# Designing a minibinder against the protein P40896

The target surface considered here is a patch of strands and loops, bordered by a helix, near the C-terminal end of the sequence shown for UniProt entry P40896. It mixes hydrophobic side chains with polar ones. The binder is an 80-residue miniprotein.

Target sequence: MLMPKSVALLRIRYTLEAALARGFTTVRDCGGAEGFLKAEIRQGSLNGPRLITCGHAISQTGGHGDLRSGALPASAFDSCSCHFGQVGVVADGVPECYKAAREEFRRGADFIKIMGGGGVASPTDKISNKQFCDDEIKALVDVANSYHTYVTAHAYTAEAIQNCIKLGVKGIEHGNLLDERTAELMAELGCYLTPTLVTYKVMGSDQFSAFLGPENSRKNTEVLYKGIDAMKIAQKKKVKICFGSDLLGPLYGYQTQEFRIRGKVQTTQEILLSATVTPAEMNGLGDKLGQIKPGFIADLLMMKSNPLDDITILDEPESNILFVMKEGRIY

Starting binder sequence: GSKVRIEIYILDGVSPELAEKLKEALKELAKELGAKLEVEIRVENGIIKLEVKIDSPEAEKLAEEILMLLFELIYELMEE

All structures and binding effects described here are computed predictions, not measurements. Each trial alters the parent sequence, meaning the best design so far, and is compared with it.

1. With Tyr9Ser and Met78Trp, the binder may well bind the target just as poorly as before. The substitutions remove an aromatic ring from the binder's first strand and add a bulky one to its second helix. Neither the starting design nor the variant can be placed reliably on the target, so there are no contacts to interpret. The parent sequence is unchanged.

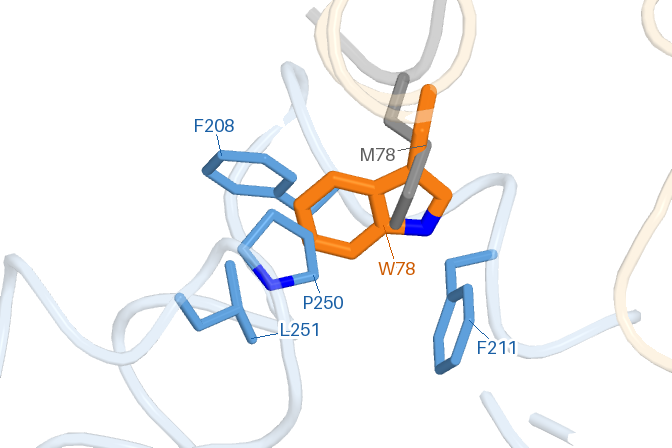
Met78Trp is shown near target Phe208, Phe211, Pro250 and Leu251, with the old binder laid onto the new pose, the old side chain gray, the new one orange and target residues blue. Here and below, any dashes link polar atoms that lie close in one sampled model; the text follows the consensus of the predictions, so the two can differ.

2. When Asp12Tyr, Leu67Phe and Met78Ile are modelled, the complex is no more stable than before. A binder loop trades a charge for an aromatic ring, and two hydrophobic side chains in the second helix change shape. The binder still finds no convincing position, and the substitutions are dropped.

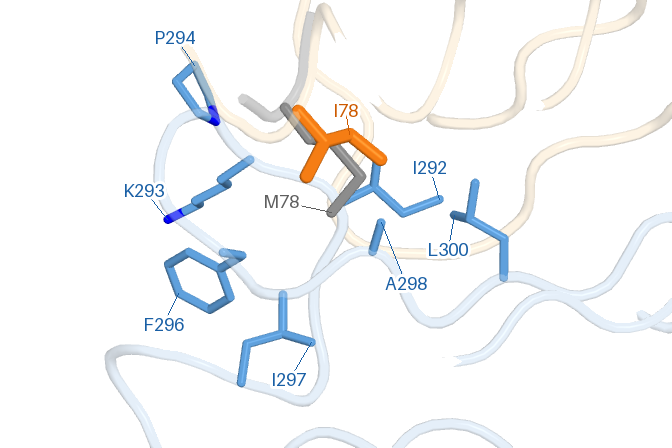
Met78Ile is shown with target Ile292, Lys293, Phe296, Ala298 and Leu300.

3. With Glu7Thr, Leu11Phe and Asp12Pro applied, predicted binding is greatly enhanced. A defined complex now appears. Binder Phe11, in the first strand, lies against target Gln269, Leu272, Leu273 and Leu308. Binder Pro12, in the following loop, meets target Leu273 and Val277 and forms a backbone hydrogen bond with target Ile292, while binder Thr7 makes no consistent contact. An aromatic ring and a rigid, uncharged proline plausibly suit this largely nonpolar patch, although their contributions cannot be separated. All three substitutions enter the parent sequence.

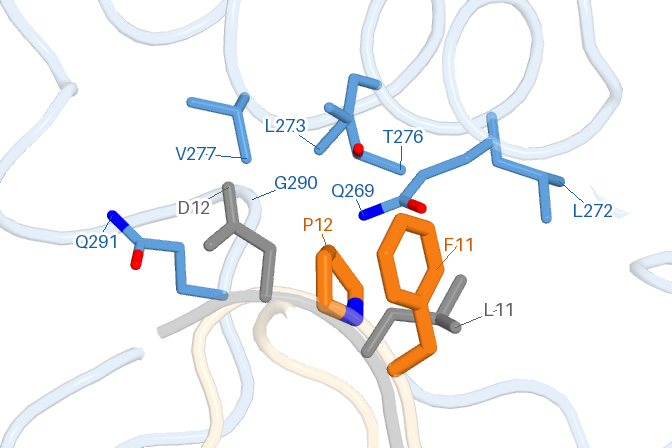
Asp12Pro and Leu11Phe are shown with target Gln269, Leu272, Leu273, Thr276 and Val277.

4. Binding after Ser15Asp, Lys23Arg and Lys53Arg is tentatively predicted to be unchanged. These binder positions lie in a loop, the first helix and the third strand, and none engages the target consistently before or after. Elsewhere, binder Pro12 exchanges target Leu273 for Thr276, and binder Phe71 loses target Leu301, with little net effect. The parent sequence stands.

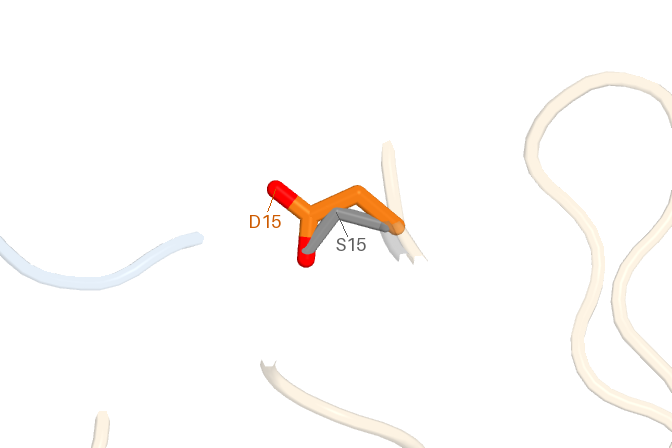
Ser15Asp is shown, with no target residue near enough to be drawn.

5. The Ile10Val and Ala30Lys variant, modelled with the target, is seemingly no different as a binder. Valine is one carbon smaller than isoleucine but still reaches target Ile292 from the first strand, which may explain the tolerance. Position 30, in the binder's first helix, stays out of the interface. A backbone hydrogen bond from binder Asn45 to target Gln269 disappears at no evident cost. Neither substitution is kept.

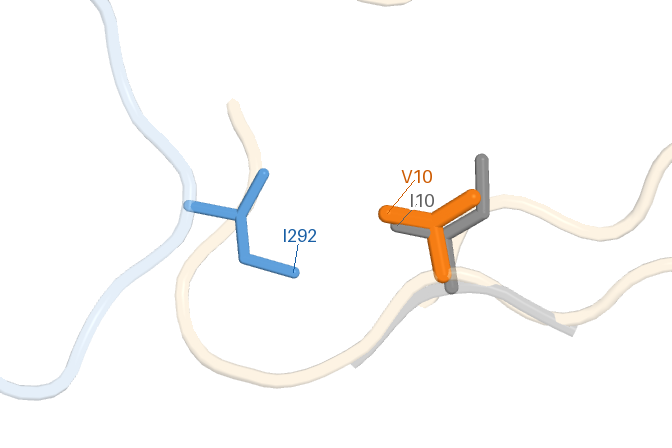
Ile10Val is shown beside target Ile292.

6. Consider Phe11Leu, Leu70Met and Ile74Phe. Together they probably hurt predicted binding. Binder Leu11 only grazes target Leu272 and Ile292, where phenylalanine rests against a broader patch, and binder Pro12 loses target Val277 and its hydrogen bond to Ile292. In the binder's second helix, Met70 brushes target Met302, and Phe74 reaches target Ile292 as well as Leu300. These gains may fail to offset the lost ring at position 11, but the trial isolates no cause. The parent sequence is retained.

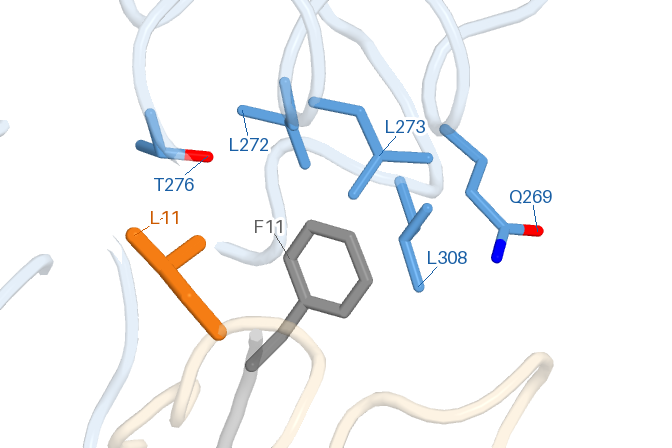
Phe11Leu is shown with target Gln269, Leu272, Leu273, Thr276 and Leu308.

7. With Ile10Phe, Phe11Leu and Lys36Glu, the binder is expected to bind far less avidly. It no longer adopts a reliable position on the target. In the parent sequence, binder Ile10 touches target Ile292 and binder Phe11 covers the leucine-rich patch, whereas the binder's loop residue Lys36 has no regular partner. Altering both strand residues is therefore the likelier cause, though this is an inference. The variant is discarded.

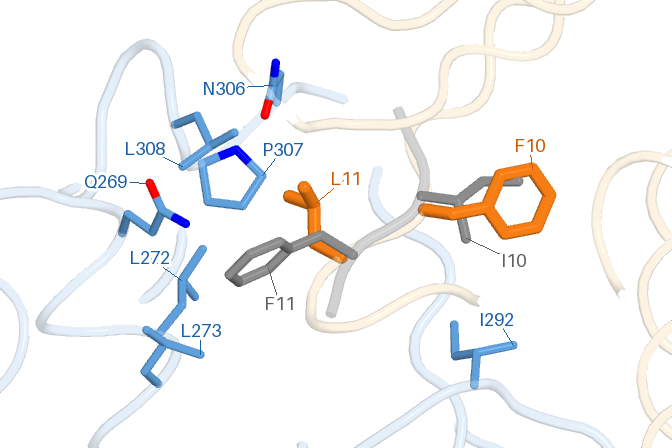
Phe11Leu and Ile10Phe are shown with target Gln269, Leu272, Leu273, Ile292 and Leu308.

8. When Tyr9Thr, Gly13Ala and Tyr75Ser are modelled, the complex is stabilized. Binder Ser75, in the second helix, keeps target Met325 but gives up Ala298 and Gly328. Binder Thr9 only skims target Asn306 and Leu308, where tyrosine rests on Asn306, and loop position 13 remains in marginal contact. Binder Ser15 gains target Lys293, while binder Pro12 loses target Leu273. Smaller side chains may let the binder settle more comfortably, but the contacts do not clearly explain the gain. All three substitutions are carried forward.

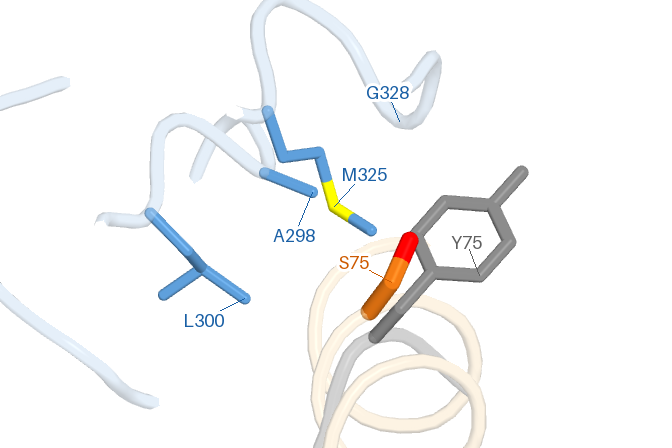
Tyr75Ser is shown with target Ala298, Leu300, Met325 and Gly328.

9. With Glu40Arg and Ser75Tyr applied, computed binding is reduced. Binder Tyr75 regains target Ala298 and Gly328, yet binder Ser15, Leu18 and Met68 lose target Lys293, Ile292 and Ile330, respectively. Position 40, in the binder's second strand, has no lasting target contact, so suspicion falls on the tyrosine, without proof. A large ring may add local contacts at the expense of the fit elsewhere. The parent sequence keeps Glu40 and Ser75.

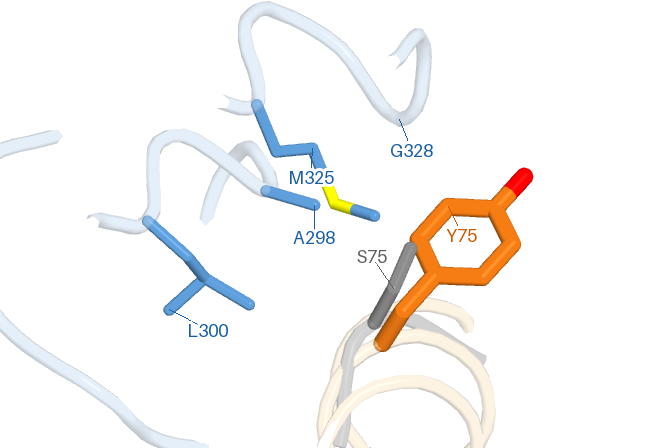
Ser75Tyr is shown with target Ala298, Leu300, Met325 and Gly328.

10. Predicted binding after Ala13Gly is about the same. In this binder loop, alanine lightly touches target Ile292, and glycine makes similarly faint contact with target Gln291, Ile292 and Lys293. Neighbouring contacts are both gained and lost. The methyl group seems to matter little here, and Ala13 stays in the parent sequence.

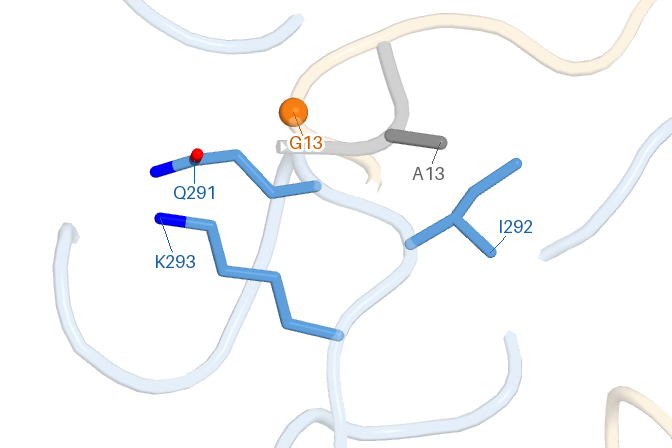
Ala13Gly is shown with target Gln291, Ile292 and Lys293.

11. The Met78Ile variant, modelled with the target, is seemingly a weaker binder. From the second helix, binder Met78 lies among target Ile292, Phe296, Ala298 and Leu300, with a backbone hydrogen bond to Gly295. Isoleucine keeps that bond, adds another to target Phe296 and touches target Lys293, but loses the packing against Phe296 and Leu300. The long, flexible methionine probably fills this hydrophobic recess better than a shorter, branched side chain. Met78 is retained.

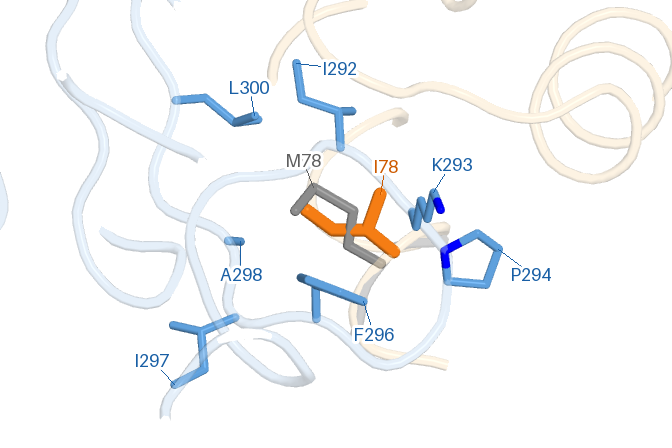
Met78Ile is shown among target Ile292, Lys293, Phe296, Ala298 and Leu300.

12. Consider Thr9Tyr. It greatly helps predicted binding. Where threonine only skims target Asn306 and Leu308, binder Tyr9 lies along target Lys304, Ser305 and Asn306 and forms a backbone hydrogen bond with Met303. The first strand shifts as well: binder Ile8 and Ile10 gain target Met302, and binder Phe11 exchanges target Gln269, Leu273 and Leu308 for Thr276. The ring may help align this strand with the target's. Before trial 8, however, Tyr9 touches only target Asn306, so its benefit appears to depend on the rest of the binder, perhaps on Ser75. The variant becomes the parent sequence.

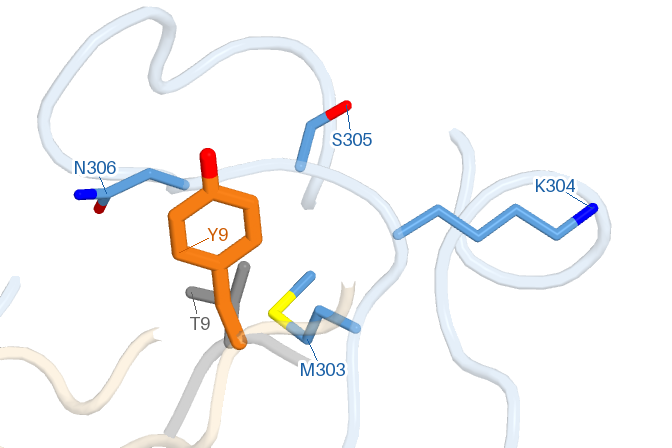
Thr9Tyr is shown with target Met303, Lys304, Ser305 and Asn306, the old binder laid onto the new pose.

13. With Pro12Thr, the binder is predicted to bind far less avidly. Binder Pro12 nestles against target Gly290, Gln291, Ile292 and Leu300, whereas threonine offers only a backbone hydrogen bond to Ile292. The loss spreads along the strand, as binder Ile8 leaves target Met302 and binder Tyr9 loses target Lys304 and its bond to Met303. Proline's ring restricts the backbone, and presumably both fits the target loop and holds the preceding strand in place. The substitution is rejected.

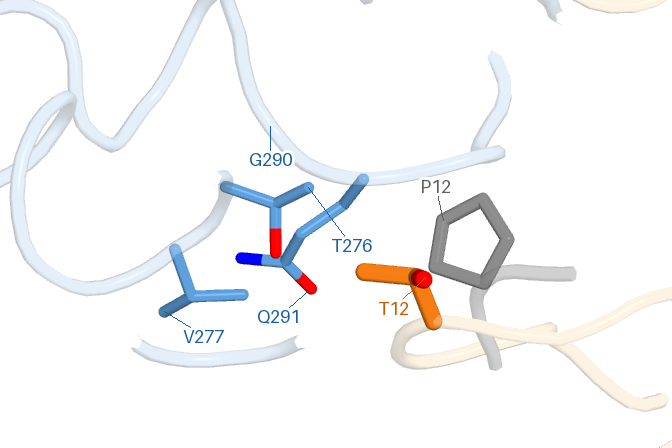
Pro12Thr is shown with target Thr276, Val277, Gly290 and Gln291, the old binder laid onto the new pose.

14. When Phe11Leu and Pro12Met are modelled, the complex is strongly destabilized. Binder Phe11 contacts target Leu272, Thr276 and Leu301, with a backbone hydrogen bond to Leu301, but leucine lies against target Pro307 and Leu308 instead. Binder Met12 meets target Leu273 and bonds to the backbone of Ile292, while binder Ile8 and Tyr9 suffer the same losses as in trial 13. Both replacements are hydrophobic, which suggests that this pair of positions also needs a particular shape and rigidity. Neither is adopted.

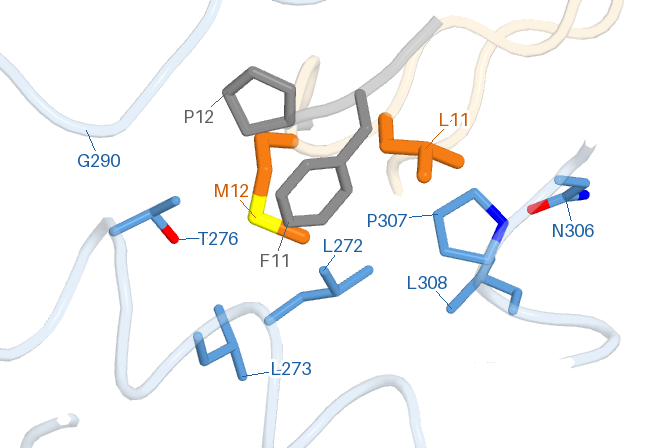
Phe11Leu and Pro12Met are shown with target Leu272, Leu273, Thr276, Pro307 and Leu308, the old binder laid onto the new pose.

The best design is that of trial 12, which differs from the start by Glu7Thr, Leu11Phe, Asp12Pro, Gly13Ala and Tyr75Ser. Its interface is modelled with confidence, and its predicted binding is far better than that of the starting design.

Final binder sequence: GSKVRITIYIFPAVSPELAEKLKEALKELAKELGAKLEVEIRVENGIIKLEVKIDSPEAEKLAEEILMLLFELISELMEE

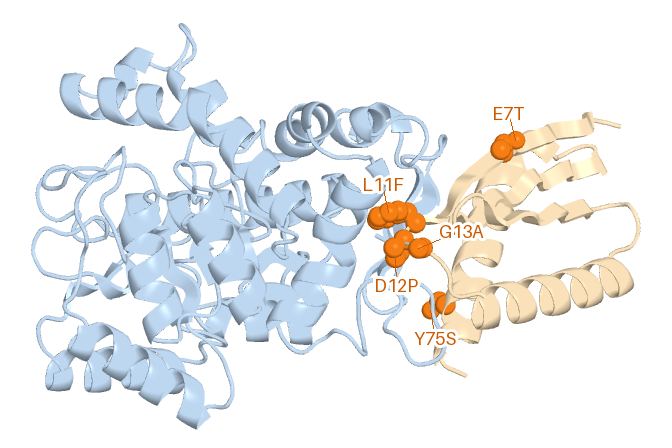
The whole final complex is shown with the target pale blue, the binder pale orange and the side chains that differ from the start as orange spheres.

For this target, the predictions favor a binder strand that pairs with the backbone of target Leu301 and Met303. On the binder, they favor tyrosine at position 9, a branched aliphatic residue at 10, phenylalanine at 11 and proline at 12, followed by alanine or glycine in a loop that runs past target Ile292. The binder's second helix supplies much of the remaining interface: Phe71 covers the target strands around Leu300 and Met325, a long, flexible Met78 reaches target Phe296 and Leu300, and a small residue appears preferable at 75. The predictions disfavor threonine at binder position 12, isoleucine at 78 and, in the final background, threonine at 9. Leucine at 11, phenylalanine at 10, methionine at 12 and tyrosine at 75 also look best avoided, although each is tested only alongside other substitutions.